Mutating a nanobody against a bacterial heavy metal-binding protein

The target, a heavy metal-binding protein from Pseudomonadota or possibly one domain of it, had this sequence: MTHAELSIQGMTCQHCVAAVEKALRKIPEVQSVIVQLDTQSATVEGTSLNPETLIQAIEEEGYTAQAR

The starting nanobody (VHH), 116 residues long, had this sequence: QVQLQESGGGLVQAGGSLRLSCAASGNTVRYYVMGWYRQAPGKEREFVAGIYETTTRYADSVKGRFTISRDNAKNTVYLQMNSLKPEDTAVYYCAARSTYSDEQYWGQGTQVTVSS

Structure prediction before any mutation:
Amino acid sequence: MTHAELSIQGMTCQHCVAAVEKALRKIPEVQSVIVQLDTQSATVEGTSLNPETLIQAIEEEGYTAQAR
Amino acid sequence: QVQLQESGGGLVQAGGSLRLSCAASGNTVRYYVMGWYRQAPGKEREFVAGIYETTTRYADSVKGRFTISRDNAKNTVYLQMNSLKPEDTAVYYCAARSTYSDEQYWGQGTQVTVSS
């Protein structure tokens, strides 16, 4: 999978967005991350993405997430 | 700005081994997400292996055969490639990215050719 979209619950401010972006960028196979507060979502691009890995990274920051 | 230089590629017989090196500028290897990608002729560049802090990740096609490692003092990342197959033939690229942006820095690549 080269493109993933995730719904995220619990983000309330831009500090939350930055924390999620950084957590996703720590994953080596991830190449691009856009996290949007308005839509409570993340768009992730890479070459061999596993949605469970992305969800786990977001959950470790204290939020919940689901693949769309 | 990050500069990366790969080395260690070459021609090797199937079943053989090679070790690739990626020398990086500054303190890149300690603080960046470091990775190896490869591109075979007519194919898109694909993720091979990556390392950040204590975490390593591998593409399914190389698990158990390739090992990524780093030496922070030498600011160098390595890819140990064992049990090589003809399908591993590609140009291998070192890559670096911080956790604060999507900007990815690339080396020039090193050719690996695995003959049967």
């Amino acid at each position: 999978m080269t493109h993933a979209e995730l719904s995220i619950q619990g983000m309330t401010c831009q500090h939350c967005v930055a924390a999620v972006e950084k957590a996703l960028r720590k994953i080596p196979e991830v190449q691009s991350v856009i996290v949007q507060l308005d839509t409570q979502s993340a768009t992730v691009e890479g070459t061999s993405l596993n949605p469970e890995t992305l969800i786990q990274a977001i959950e470790e920051e204290g939020y919940t997430a689901q693949a769309r | 700005q990050v500069q990366l230089q790969e080395s260690g590629g070459g021609l090797v017989q199937a079943g053989g081994s090679l070790r690739l090196s990626c020398a990086a500028s500054g303190n890149t290897v300690r603080y960046y997400v470091m990775g190896w990608y490869r591109q075979a002729p007519g194919k898109e560049r694909e993720f091979v292996a990556g390392i950040y802090e204590t975490t390593t990740r591998y593409a399914d096609s190389v698990k158990g055969r390739f090992t990524i490692s780093r030496d922070n003092a030498k600011n160098t990342v390595y890819l140990q490639m064992n049990s090589l197959k003809p399908e591993d033939t590609a140009v291998y690229y070192c890559a670096a990215r911080s956790t604060y942006s999507d900007e990815q820095y690339w080396g020039q690549g090193t050719q690996v050719t695995v003959s049967s």

The site ran from the target's helical Lys22, Arg25 and Lys26 through a loop (Ile27 to Val30) into a strand (Gln31 to Val33), with Thr47 and Thr53 nearby. The nanobody met it with its three complementarity-determining regions (CDRs) and framework Phe47. Numbering is sequential along each chain and follows no antibody scheme.

All structures and effects here were computed from a model of the interface, and none was measured. Each candidate was compared with the parent sequence, the best design up to that point.

The first candidate, p.Tyr52Phe in CDR2, left predicted binding about the same. Phenylalanine lay against the target's Lys26 just as tyrosine had, suggesting that the hydroxyl added little. The parent sequence kept tyrosine.

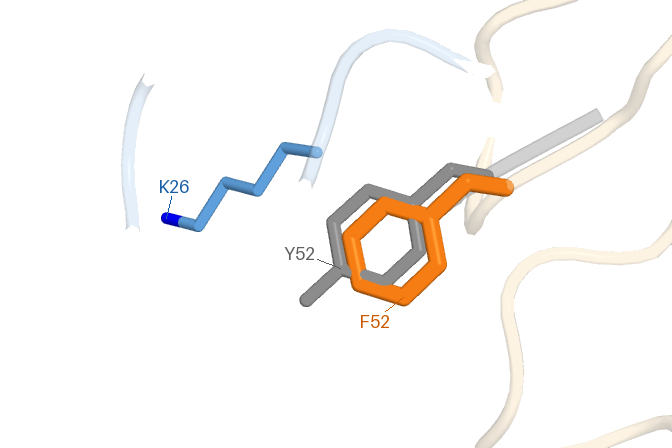
The p.Tyr52Phe mutation beside target Lys26, with the old side chain in gray, the new one in orange and the target in blue. Each close-up shows one of several predicted models, with close polar atoms joined by dashes; the text counts only contacts that most of the models share.

At the same position, p.Tyr52Val gave a predicted loss and was dropped. The variant could not be placed on the target with confidence. A flat ring can cover the hydrocarbon stretch of a lysine such as target Lys26, and valine was probably too short to do so.

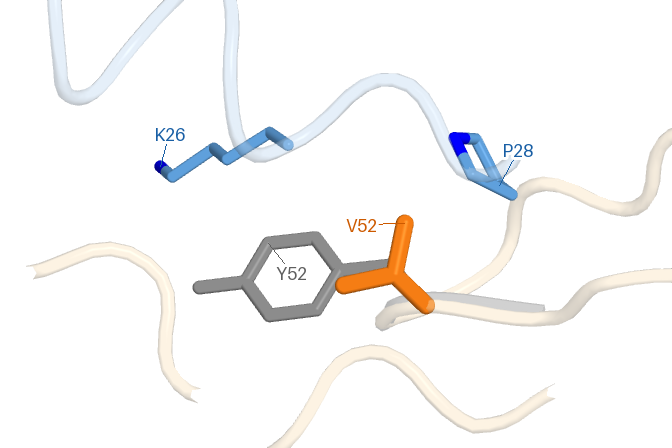
The p.Tyr52Val mutation with target Lys26 and Pro28.

In CDR3, p.Arg97Tyr caused a large predicted loss and was rejected. Arginine had hydrogen-bonded to the backbone of target Arg25, Ile27 and Val30, whereas the variant had no reliable binding position. Arginine's guanidinium group can donate to several carbonyl oxygens at once, which tyrosine's single hydroxyl presumably could not match.

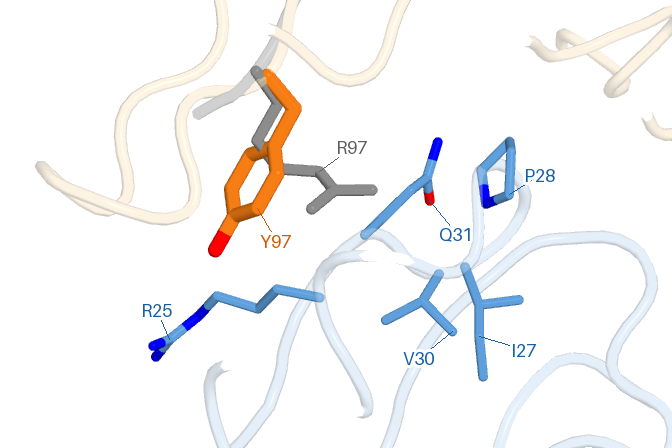
The p.Arg97Tyr variant overlaid on the parent's pose, with target Arg25, Ile27, Pro28, Val30 and Gln31.

A predicted gain came from p.Thr99Val, also in CDR3, which entered the parent sequence. Both residues rested against target Lys22, Arg25 and Lys26. Valine has nearly threonine's shape, with a methyl replacing the hydroxyl, so it likely suited the nonpolar stems of these charged side chains better.

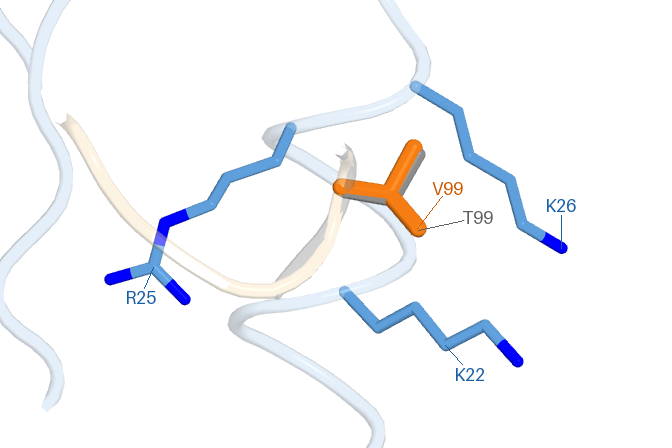
The p.Thr99Val mutation with target Lys22, Arg25 and Lys26.

The CDR1 mutation p.Thr28Ser produced a predicted loss and was discarded. Neither residue touched the target consistently. Elsewhere, nanobody Val33 gained packing against target Lys26, while nanobody Phe47 lost a backbone hydrogen bond to target Thr47, so the effect may have been indirect.

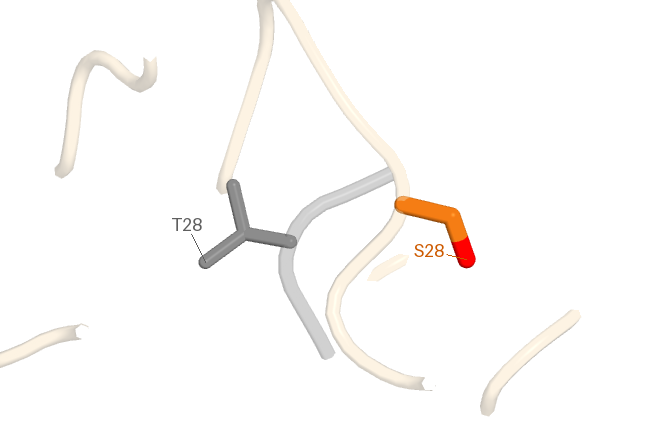
The p.Thr28Ser mutation, with no target residue close enough to draw.

With p.Thr54Asp in CDR2, the prediction was essentially unchanged, and threonine stayed. This position had no lasting target contact before or after. Nanobody Arg57 added packing against target Glu29, its salt-bridge partner, without evident benefit.

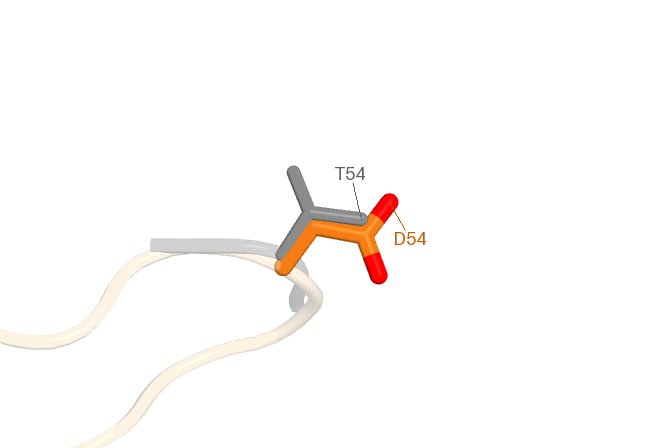
The p.Thr54Asp mutation, with no target residue within drawing range.

Back in CDR3, p.Val99Leu led to a predicted loss, so valine remained. Leucine kept the packing on target Arg25 and Lys26 and added a backbone hydrogen bond to Arg25, but no longer packed against Lys22. Neighboring nanobody Tyr100 also lost its hydrogen bond to that lysine. The longer side chain apparently fitted less well, despite being nonpolar.

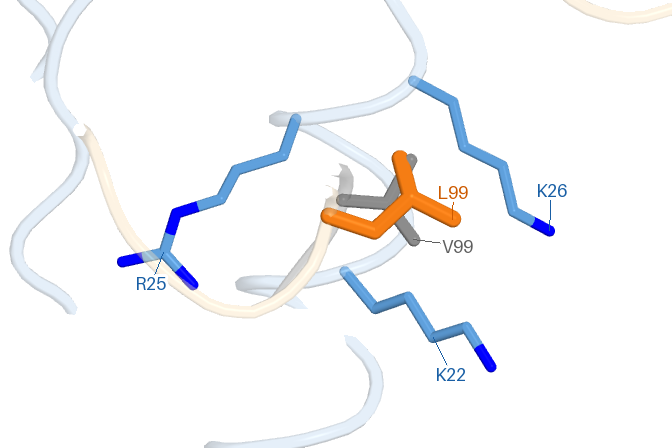
The p.Val99Leu mutation with target Lys22, Arg25 and Lys26.

For p.Ser101Pro in CDR3, the result was a large predicted loss, and the candidate was set aside. Serine had only grazed target Arg25, yet the variant yielded no dependable model of the complex. Proline restricts the backbone and lacks an amide hydrogen, so it may have distorted the loop between nanobody Tyr100 and Asp102, both of which contacted the target.

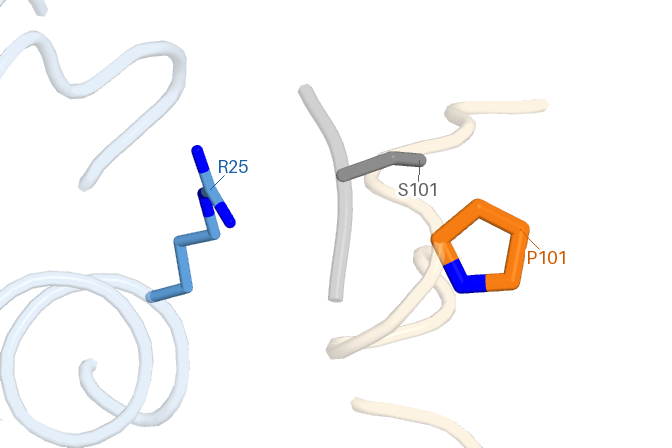
The p.Ser101Pro mutation beside target Arg25.

The next candidate, p.Tyr100Arg in CDR3, showed a predicted loss and was not retained. Tyrosine had both packed against and hydrogen-bonded to target Lys22. Arginine gave up those contacts and brought a positive charge close to the lysine, probably causing repulsion. A new backbone hydrogen bond to target Arg25 and extra packing of nanobody Arg57 on target Glu29 did not compensate.

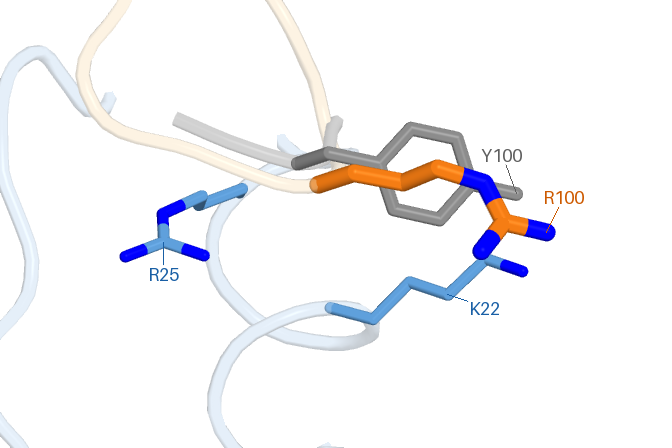
The p.Tyr100Arg mutation with target Lys22 and Arg25.

Trying p.Tyr100Leu gave a predicted loss too, and tyrosine stayed. Leucine still packed against target Lys22 but could not hydrogen-bond to it. It gained a backbone hydrogen bond to target Arg25, and nanobody Arg97 gained one to the backbone of target Pro28. Since an uncharged replacement also fell short, tyrosine's ring, hydroxyl or both seemed valuable in themselves.

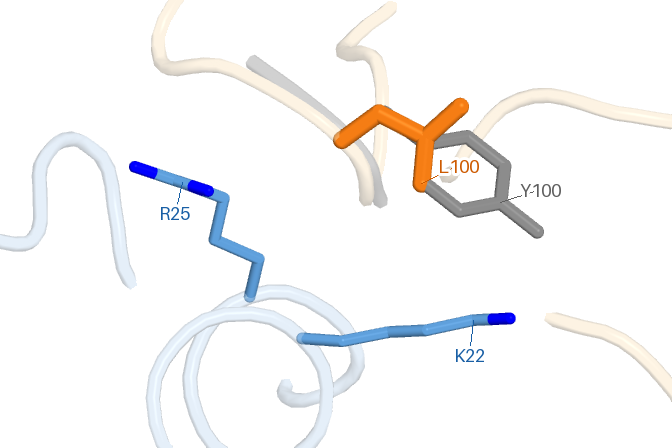
The p.Tyr100Leu mutation with target Lys22 and Arg25.

Combining p.Val99Ala and p.Ser101Arg in CDR3 brought a large predicted loss, and neither was kept. The variant's position on the target was uncertain. Alanine offered less surface to target Lys22, Arg25 and Lys26, while arginine added positive charge where serine had brushed Arg25. Either could have been responsible.

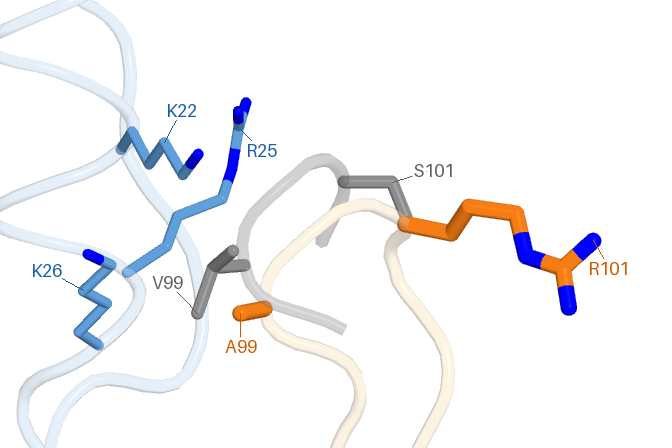
The p.Val99Ala and p.Ser101Arg mutations with target Lys22, Arg25 and Lys26.

In CDR2, p.Thr56Ile yielded a predicted gain and joined valine at position 99 in the parent sequence. Neither threonine nor isoleucine made a persistent target contact. Adjacent nanobody Arg57 gained packing against target Glu29, but that had also happened in candidates that did not improve, so the contacts left the gain unexplained.

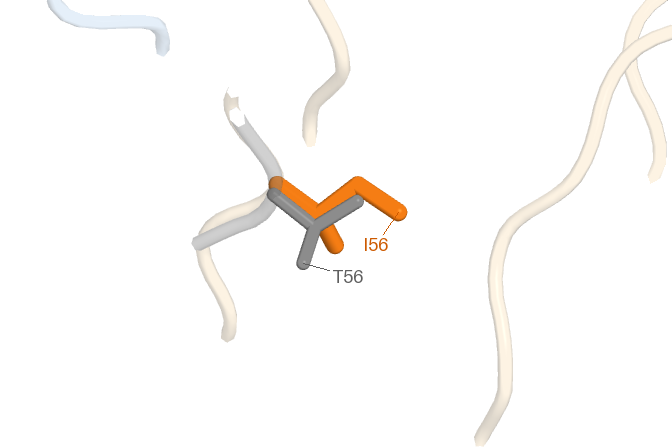
The p.Thr56Ile mutation, with no target residue near enough to show.

The CDR3 pair p.Ser101Glu and p.Asp102His resulted in a predicted loss and was left out. Glutamate, like serine, only skimmed target Arg25. Aspartate had formed a salt bridge with that arginine, packed against and hydrogen-bonded to target Ser32, and hydrogen-bonded to the backbone of target Val33. Histidine made only glancing contact with target Arg25, Gln31 and Val33, and nanobody Arg57 lost packing on target Thr53. Losing the aspartate's network was the likelier cause, although neither mutation was tested alone.

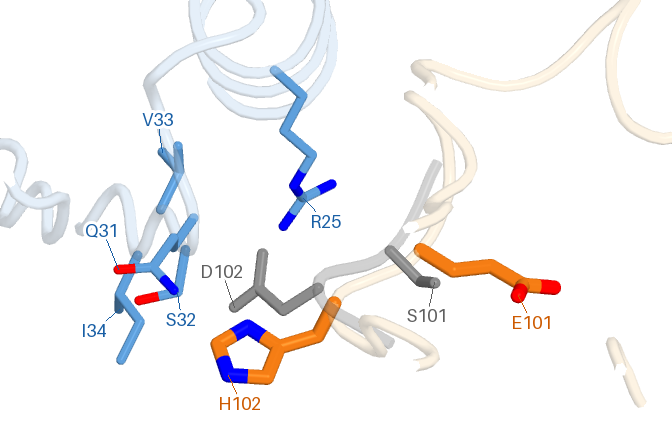
The p.Ser101Glu and p.Asp102His mutations with target Arg25, Gln31, Ser32, Val33 and Ile34.

A large predicted loss followed p.Arg97Gly in CDR3, and arginine was retained. Glycine had no side chain to reach the backbone of target Arg25, Ile27 and Val30, and no trustworthy arrangement emerged. With both a bulky and a minimal replacement faring badly, arginine's hydrogen bonds appeared to anchor the interface.

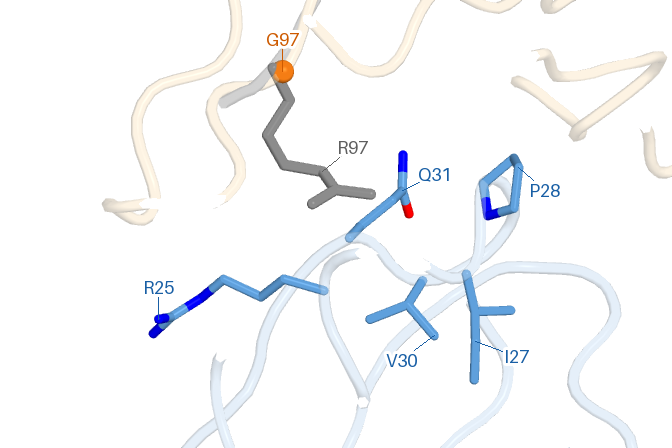
The p.Arg97Gly variant overlaid on the parent's pose, with target Arg25, Ile27, Pro28, Val30 and Gln31.

Together, p.Gly50Pro and p.Tyr52Ile in CDR2 caused a large predicted loss and were discarded. Glycine had lightly touched target Pro28 and tyrosine had covered target Lys26, but the variant could not be positioned reliably. Proline may have strained the backbone, and isoleucine, like valine earlier, lacked a ring. Their shares could not be separated.

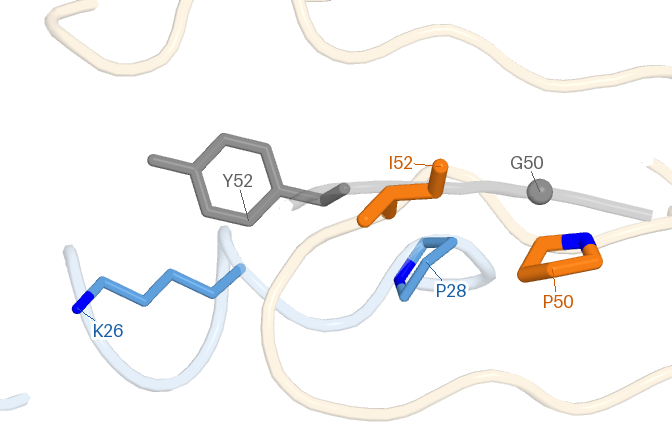
The p.Gly50Pro and p.Tyr52Ile variant overlaid on the parent's pose, with target Lys26 and Pro28.

Pairing p.Arg30Ser in CDR1 with p.Glu103Tyr in CDR3 gave a predicted gain, and both entered the parent sequence. Neither position contacted the target consistently, before or after. The contacts therefore offered no explanation, and neither mutation could be credited alone.

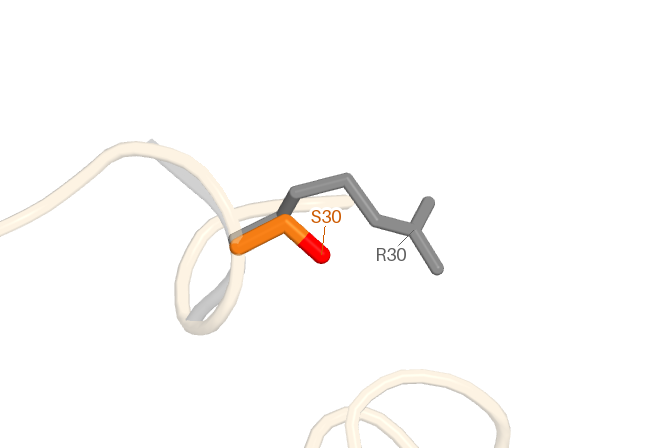
The p.Arg30Ser mutation, with no target residue close enough to appear.

Retested on this newer parent sequence, p.Thr54Asp again made no appreciable difference to the prediction and was not adopted. This CDR2 position still lacked a regular partner on the target, consistent with its tolerance of a negative charge.

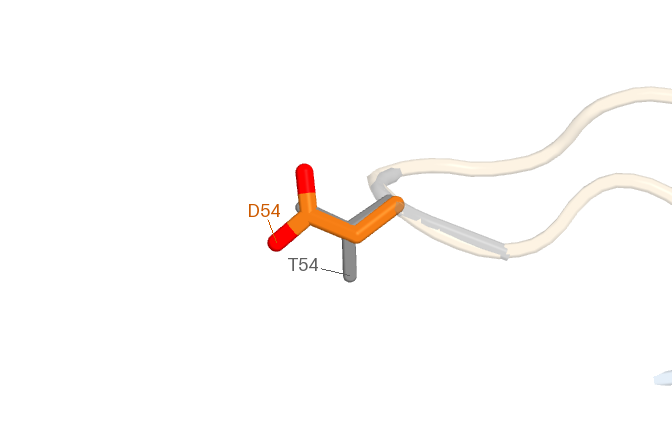
The repeated p.Thr54Asp mutation, with no target residue in range.

In CDR1, p.Tyr31Asp proved about neutral in the prediction, leaving the parent sequence as it was. Neither side chain engaged the target steadily, which probably explained why swapping a ring for a small acid mattered so little.

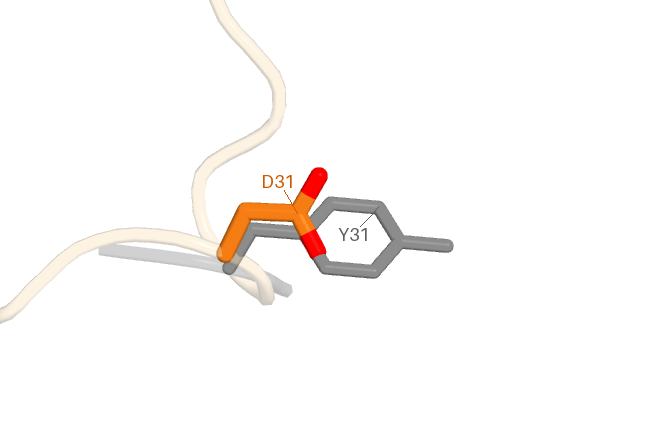
The p.Tyr31Asp mutation, with no target residue near enough to draw.

The best design carried p.Arg30Ser, p.Thr56Ile, p.Thr99Val and p.Glu103Tyr. It showed a large predicted gain over the starting nanobody, with a moderately confident interface, and had this sequence: QVQLQESGGGLVQAGGSLRLSCAASGNTVSYYVMGWYRQAPGKEREFVAGIYETTIRYADSVKGRFTISRDNAKNTVYLQMNSLKPEDTAVYYCAARSVYSDYQYWGQGTQVTVSS

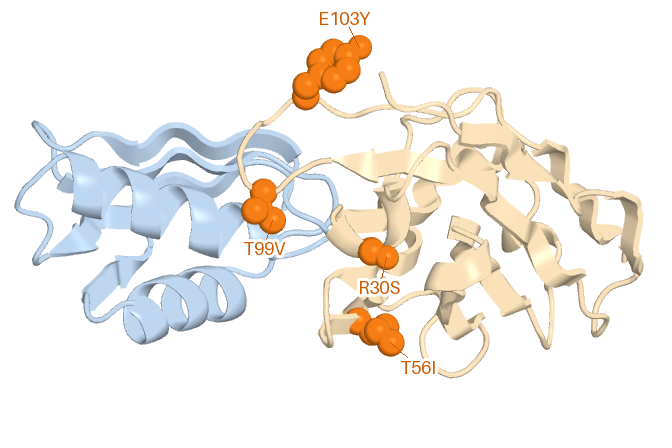
The final complex, with the target in pale blue, the nanobody in pale orange and the mutated side chains as orange spheres.

Against this target, the predictions favored a CDR3 with Arg97 bonding to the target backbone at Arg25, Ile27 and Val30, and a compact, nonpolar Val99 against the target's basic helix. They favored Tyr100 for packing and hydrogen bonding at target Lys22 and, less certainly, the acidic Asp102 for linking target Arg25, Ser32 and Val33. Nanobody position 52 did best with an aromatic ring, tyrosine or phenylalanine, against target Lys26.

Other contacts in the final model were never tested by mutation. Nanobody Val33, Phe47 and Arg57 packed around target Pro28, with Arg57 also forming a salt bridge to target Glu29 and a hydrogen bond to target Thr53. Nanobody Tyr37 lay against target Gln31.

The predictions disfavored replacing the nanobody's Arg97, putting leucine at its positions 99 or 100, losing the ring at 52, placing proline at 101, or adding positive charge near target Lys22. Outside the direct contacts, they favored threonine over serine at nanobody position 28, along with Ile56 and the pair Ser30 and Tyr103, so such positions were worth exploring even where the structures could not explain the result.